# Design review: a minibinder against a Sporosarcina cupin protein

The target is a cupin domain-containing protein from an unclassified Sporosarcina.

Target sequence: MEKKSLLDYQEFDEKRFTKKNIYTKADSVAFVLNFFPGQEMPAHKHPGMNLTALAIQGNGVFTIDDQETTIMKDELIHCNGNLMIAFKNTSSEKTSIYVILNKADE

Starting binder sequence: GLTKEEFDKMVKEAEKNPDNIGNLIRSLEELYDETDAKIKELKEKGKKFSEKKYKKKKKILFDLHFGFYKADSDEEQLKVIKEHFEKYEELN

Predicted complex (target, then binder):
């Protein structure tokens, strides 16, 4: 059994967003993304994976294959990792997103 | 496709400036997509031997991307990329 506090992974940097790995397993990886206001993660893919993202603090906008959706604290997005995904902290507060990447089913 | 020469050049650029890792990983995302499309084409054409070969290539590329997201540093990201691309090349 492993028990972790997400607060230990909420580390912010003035120059760019941060990614703090929590654990890595054979079929999954979990991490926290941390954004000061205005910071963003550029568009990219997670080929062959499924993505689950939970806003644990703050809010912002995901862009998924050109479709924008806001995410607020306690809201969760689950999507196919083959889609292009980007995020921007459009708010005036610190935002943290808990992410799990899993190998997609065959 | 991405040739070994093109790959080696992009790795050198990423080693000089880690901001270039994004260009490298995006090219590998494209290679994954091309490999997947080729599998579907070969399956439709009934070319089972070639289809199986490309499925192995796709698995190596998946492991590359998965390892990329597991990595904790730019250096480890590049190490994962280089190790897996070598395996990918061995299937050519």

All structures and binding outcomes described here are computed predictions, not measurements.

1. The swap set E29I/H65L/F66Y/A71V is predicted to roughly match the starting design. On binder helix 2, Ile29 gives up the glutamate's hydrogen bond to the backbone of target Lys45 and rests against His44, Lys45 and Pro47. On helix 3, Leu65 covers target Pro47 as histidine did, and Tyr66 adds hydrogen bonds to the target backbone at Lys25 and Ser28. Binder loop residue 71 still only grazes the target, while the unchanged Tyr69 shifts its hydrogen bonds. Gains and losses may cancel, and the starting design stays.

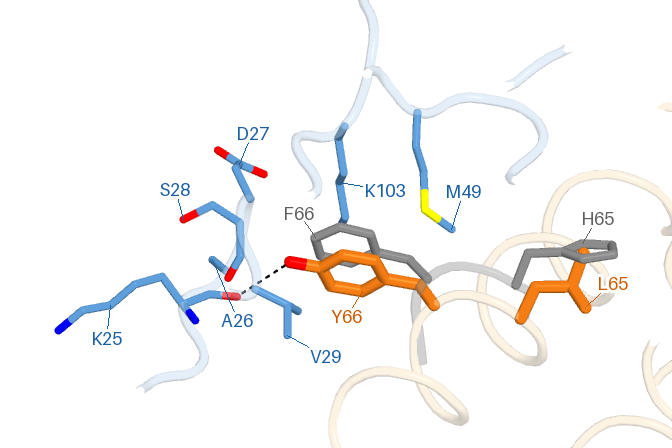
F66Y and H65L, with old side chains in gray, new ones in orange and target residues, including Lys25, Ser28 and Met49, in blue. In every panel, a dashed line is a polar contact in that particular model; the text goes by what most predictions agree on, which may be fewer bonds.

2. E29D/H65R/Y69F/D72E raises a flag for a large predicted loss of affinity against the starting design. Before the swaps, binder Glu29 and Tyr69 hydrogen-bond to the backbone of target Lys45, His65 lies against target Pro47, and Asp72 bonds to target Asn21. The mutant cannot be placed reliably, so its contacts are unknown. Disturbing several polar groups while putting a charge beside the proline may be too much at once, but no single swap can be blamed. None is kept.

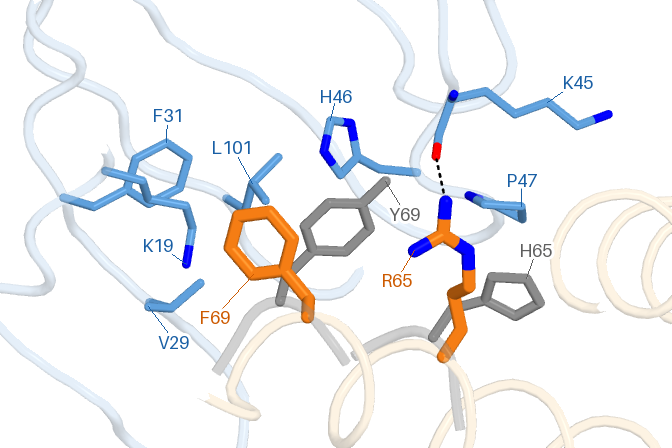
Y69F and H65R, shown with target Lys19, Lys45, His46 and Pro47.

3. F66Y/D72G likely disfavors complex formation, with weaker predicted binding than the starting design. Binder Tyr66 keeps the phenylalanine's packing and again bonds to the backbone of target Lys25 and Ser28. In the binder loop after helix 3, Gly72 loses the aspartate's hydrogen bond to target Asn21. That loss, or the flexibility glycine brings, may outweigh the new bonds. Both swaps are dropped.

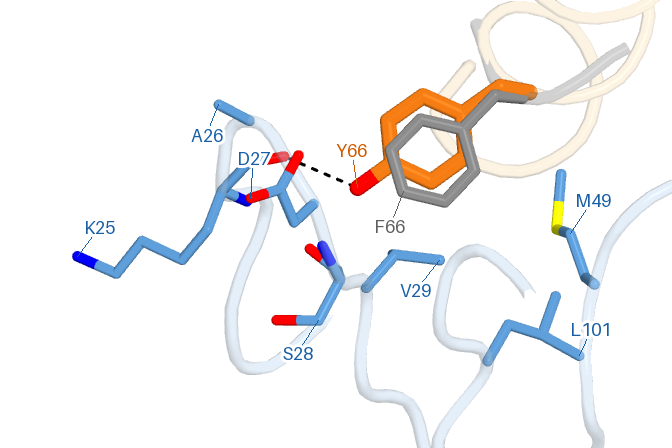
F66Y beside target Met49 and the stretch from Lys25 to Val29.

4. So, S50A versus the starting design: the mutant is predicted to bind tighter. Position 50 lies in binder helix 3, and neither serine nor alanine makes a lasting contact with the target, so contacts do not explain the gain. Alanine generally suits a helix better than serine and might steady this one, which carries much of the interface. S50A is carried forward in the best design so far.

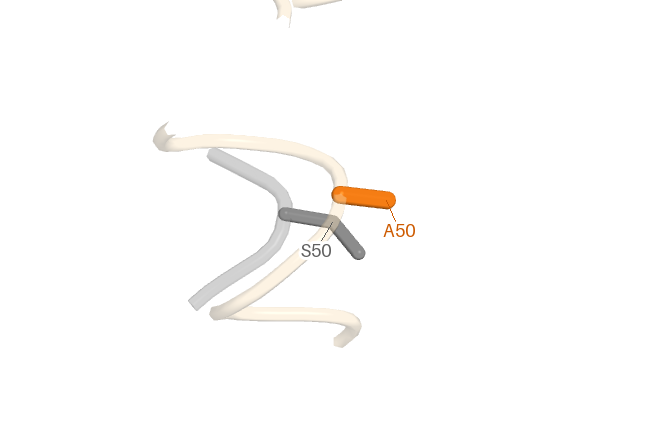
S50A, with no target residue near enough to draw.

5. If F62Y is tested, it is expected to come out behind the best design so far. Binder Phe62, on helix 3, sits against target Gly48, Met49 and Lys103. Tyrosine touches the same residues, but its hydroxyl gains no hydrogen bond to them, and neighboring binder Phe66 loses contact with target Lys103. The added polar group may crowd this patch or shed water without compensation. Phe62 stays.

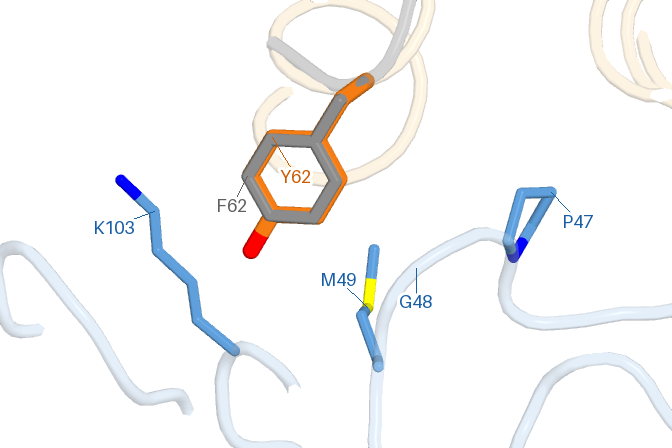
F62Y among target Pro47, Gly48, Met49 and Lys103.

6. Seemingly, the Y69L mutant has lower computed affinity than the best design so far. Tyr69, on binder helix 3, reaches target His44 and His46 and hydrogen-bonds to the Lys45 backbone. Leucine keeps the main-chain bond to target Lys19 but packs only against the nonpolar Val29, Met49 and Leu101. New contacts from binder His65 to target His46 and Met49 evidently do not compensate. The pocket appears to want more than a short, greasy side chain, and the swap is discarded.

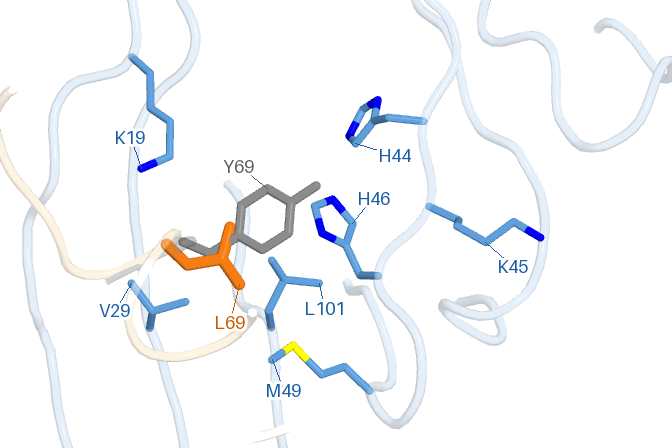
Y69L with target Val29, His44, His46, Met49 and Leu101.

7. The swap set E29D/D33S is predicted to underperform the best design so far. Both positions on binder helix 2 face target Lys45. The shorter Asp29 preserves the glutamate's backbone hydrogen bond and packing, whereas Ser33 replaces a salt bridge with a neutral hydrogen bond. Losing that charge pair is a plausible cause, although the swaps are not separated. Contacts gained elsewhere, including a salt bridge from binder Asp74 to target Arg16, do not rescue the mutant, which is set aside.

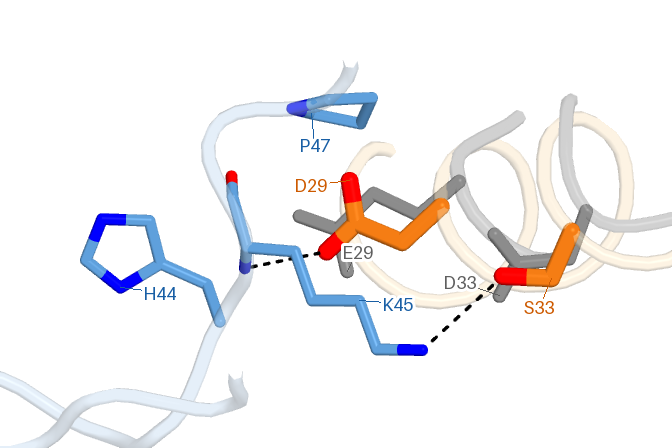
E29D and D33S near target His44, Lys45 and Pro47.

8. The flag on Y32K is a steep predicted drop in affinity from the best design so far. Tyr32, on binder helix 2, lies against target Pro47; with lysine there, no dependable bound arrangement emerges. Aromatic rings pair well with proline rings, and a flexible, charged chain probably cannot supply that surface. Repulsion from nearby target Lys45 could add to the cost. Tyr32 is retained.

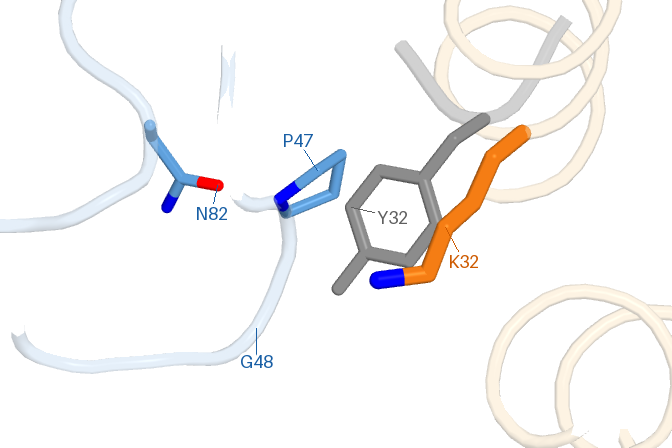
Y32K, shown with target Pro47, Gly48 and Asn82.

9. F66Y/Y69F likely disfavors complex formation, as modelled against the best design so far. Binder Tyr66 now hydrogen-bonds along the target backbone from Lys25 to Ser28. Binder Phe69 keeps the ring contacts with target His44, His46, Met49 and Leu101 but, lacking a hydroxyl, loses the bond to the Lys45 backbone. Together with Y69L, this suggests that a polar tip matters at position 69. Extra bonds from Tyr66 again come without an overall gain, and neither swap is kept.

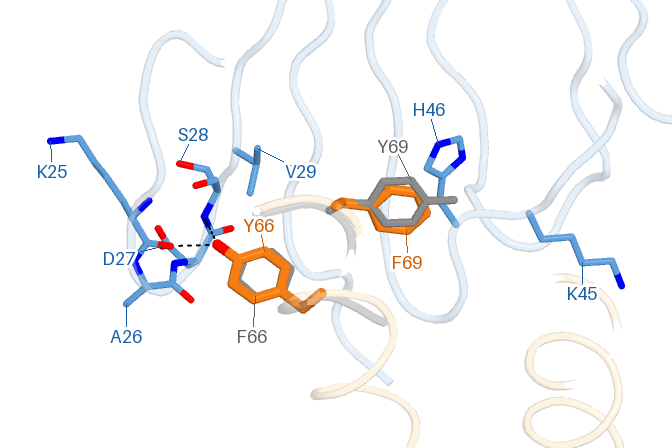
F66Y and Y69F with target Lys25 through Val29, Lys45 and His46.

10. So, F66M/Y69E versus the best design so far: the mutant is predicted to bind far tighter. Binder Glu69 keeps the main-chain bond to target Lys19, adds a salt bridge to that lysine and hydrogen-bonds to His44, while still touching His46 and Leu101. A carboxylate seems well suited to a pocket lined by lysine and histidines. Flexible binder Met66 fits against target Asp27, Ser28, Val29 and Met49, giving up the ring's contacts with Ala26 and Lys103. Binder Lys70 gains a bond to the target Ala26 backbone, though binder Asp63 now sits near the like-charged target Asp27. Neither swap can take sole credit, and both are carried forward.

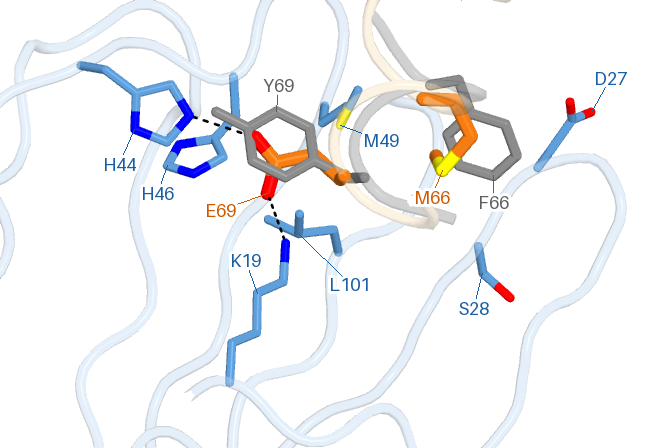
Y69E and F66M with target Lys19, Asp27, Ser28, His44, His46 and Met49.

11. If Y32V/D33R is tested, the prediction is that it trails the best design so far. Binder Val32 still touches target Pro47, though it offers less surface than tyrosine. Binder Arg33 loses the aspartate's salt bridge to target Lys45 and finds no stable partner. As with D33S, the result fits a preference for an acid here, but the smaller residue at 32 may share the blame. Both swaps are dropped.

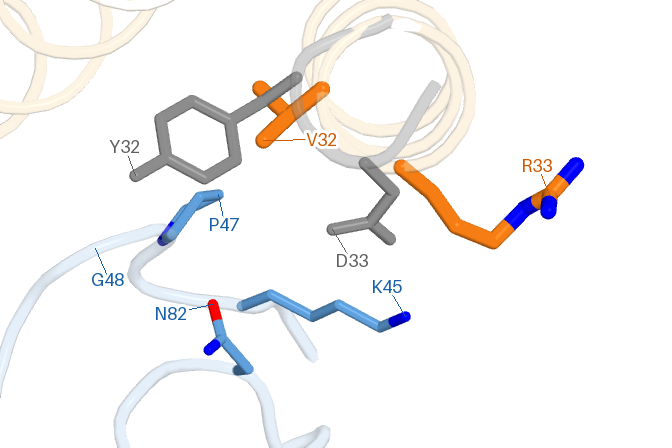
Y32V and D33R near target Lys45, Pro47 and Gly48.

12. The E29Y/D33N/F62M/E69R mutant's computed affinity appears far lower than that of the best design so far. No trustworthy complex is obtained, so only the old contacts offer clues. The swaps remove the binder acids that pair with target Lys45 and Lys19, along with the ring that covers target Gly48 and Met49. Arg69 would also bring positive charge toward target Lys19. That reversal is a reasonable suspect, but it is not isolated, and the whole set is rejected.

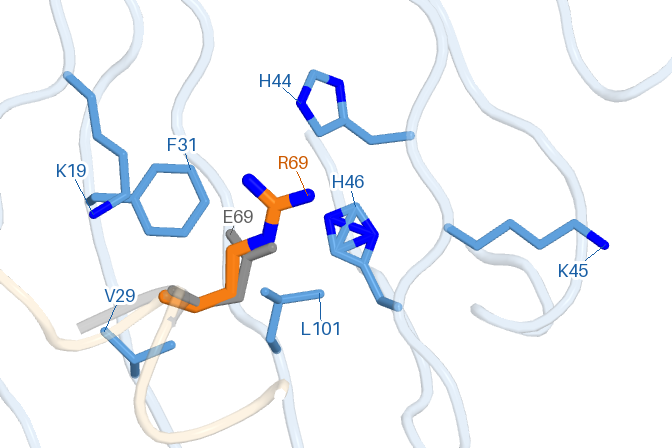
E69R, shown with target Lys19, His44, His46 and Leu101.

13. The single swap A71P is predicted to underperform the best design so far by a wide margin. Binder Ala71 only brushes target Asn21, yet the proline mutant has no reliable placement on the target. This loop position lies between binder Lys70 and Asp72, which both hydrogen-bond to that asparagine. Proline restricts the backbone and removes its amide hydrogen, so it may distort the turn that presents them. Valine's apparent tolerance in the first mutant fits this reading. Ala71 stays.

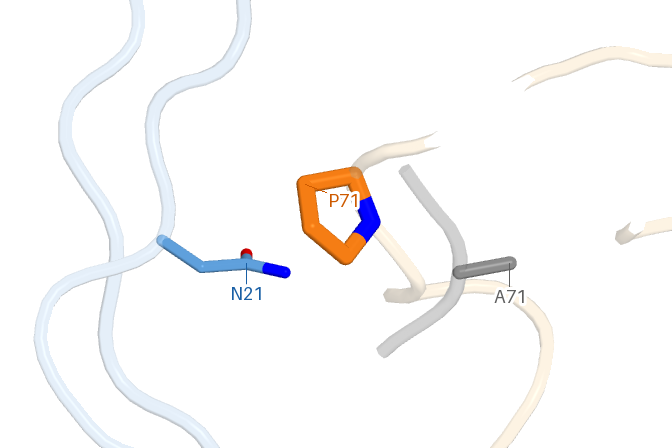
A71P laid onto the earlier design's pose, beside target Asn21.

14. S27A/K55R is flagged as a possible neutral change, with predicted affinity about level with the best design so far. Position 27 is on binder helix 2 and position 55 on helix 3. Neither holds a steady contact with the target before or after these conservative swaps, which is consistent with the flat result. They are not carried forward.

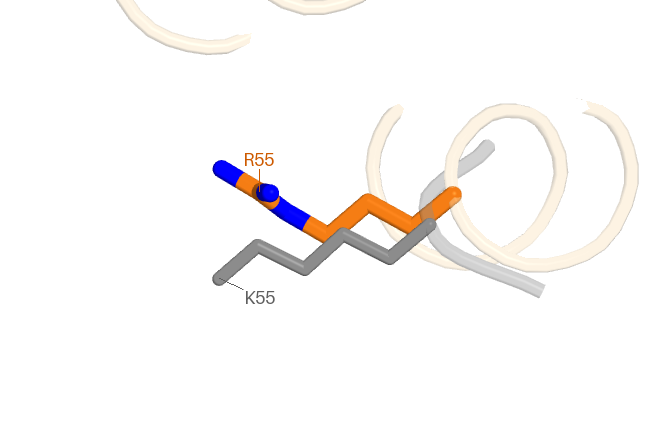
K55R, with no target residue within drawing range.

15. K70S is predicted to disfavor complex formation relative to the best design so far. Lys70, at the end of binder helix 3, lies along target Thr24 and Val29 and reaches the backbone of Lys25 and Ala26. Serine keeps the packing but loses those hydrogen bonds, and the bonds from the binder's position 70 backbone and Asp72 to target Asn21 disappear too. Lysine's length and terminal amine probably anchor this end of the helix, and it is retained.

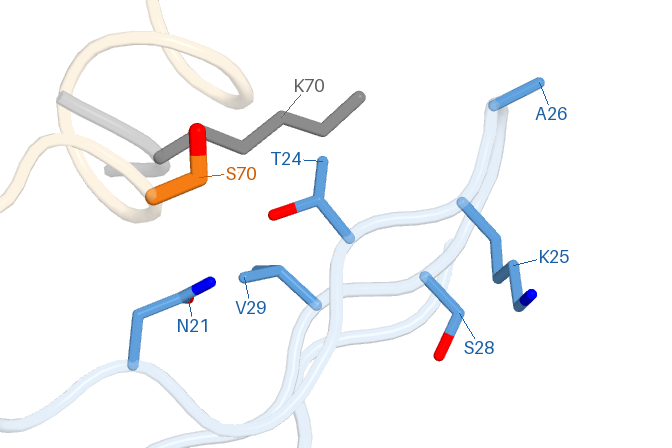
K70S with target Asn21, Thr24, Lys25, Ala26 and Val29.

16. So, G22P/L28V/E29S/K55R versus the best design so far: the mutant is expected to bind tighter. On binder helix 2, Pro22 meets target Pro42 where glycine made no lasting contact, and position 28 remains out of contact. Ser29 still touches target Lys45 but loses the backbone hydrogen bond and the contact with Pro47. Binder Arg55 forms a salt bridge with target Glu106, which it did not do alongside S27A, so its role seems to depend on context. Binder Arg26 also gains a bond to the target Ala43 backbone, and binder Asp74 pairs with target Arg16. The wider footprint may explain the gain, with no swap singled out, and all are kept.

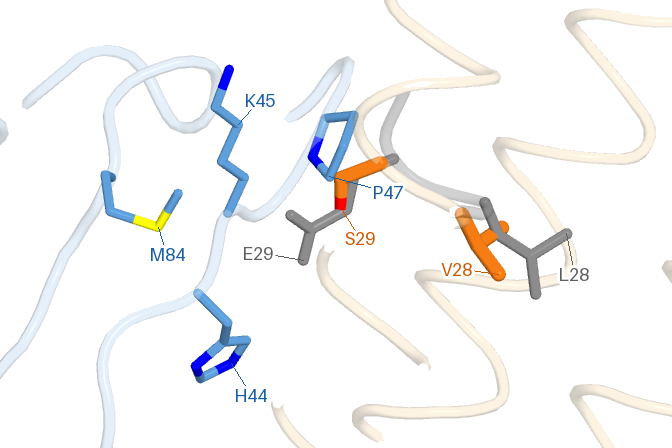
E29S and L28V near target His44, Lys45, Pro47 and Met84.

The best design overall carries G22P/L28V/E29S/S50A/K55R/F66M/Y69E. It is predicted to bind far better than the start, and its interface is modelled with confidence.

Final binder sequence: GLTKEEFDKMVKEAEKNPDNIPNLIRSVSELYDETDAKIKELKEKGKKFAEKKYRKKKKILFDLHMGFEKADSDEEQLKVIKEHFEKYEELN

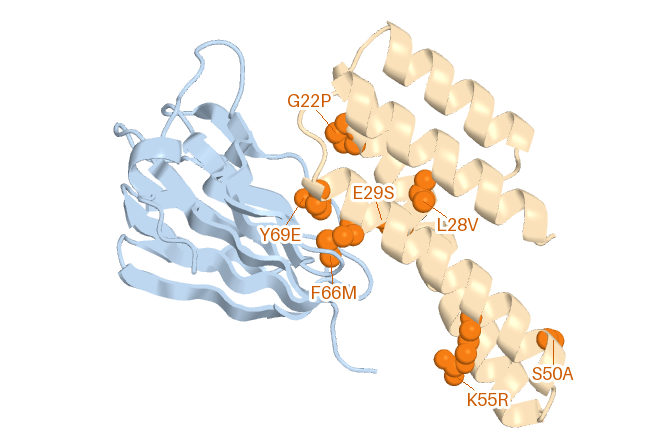
The whole final complex, with the target in pale blue, the binder in pale orange and side chains that differ from the start as orange spheres.

The predictions favor a binder that meets this target's lysines with acids and covers its Pro47 to Met49 loop with rings and nonpolar side chains. On helix 3, that means Glu69 facing target Lys19 and His44, together with Met66 against target Met49 and the Asp27–Ser28 segment. Binder position 62 does better as phenylalanine than tyrosine, and position 70 benefits from lysine's long reach to the target backbone. On helix 2, the preferred residues are an aromatic Tyr32 against target Pro47 and an acidic Asp33 for target Lys45, while position 29 appears more tolerant.

Around that core, the predictions favor Ala50 within the binder helix and a loop that keeps Asp72 bonded to target Asn21. Edge contacts from binder Pro22, Arg26, Arg55 and Asp74 are supported only as a group. The predictions argue against lysine at binder position 32, leucine at 69, serine at 70 and proline at 71. Positive charge at 33 or 69 also looks unfavorable, though it appears only in combined swaps. Added hydrogen bonds are no guarantee of progress: Tyr66 makes them in every mutant that carries it, yet none of those is predicted to bind better.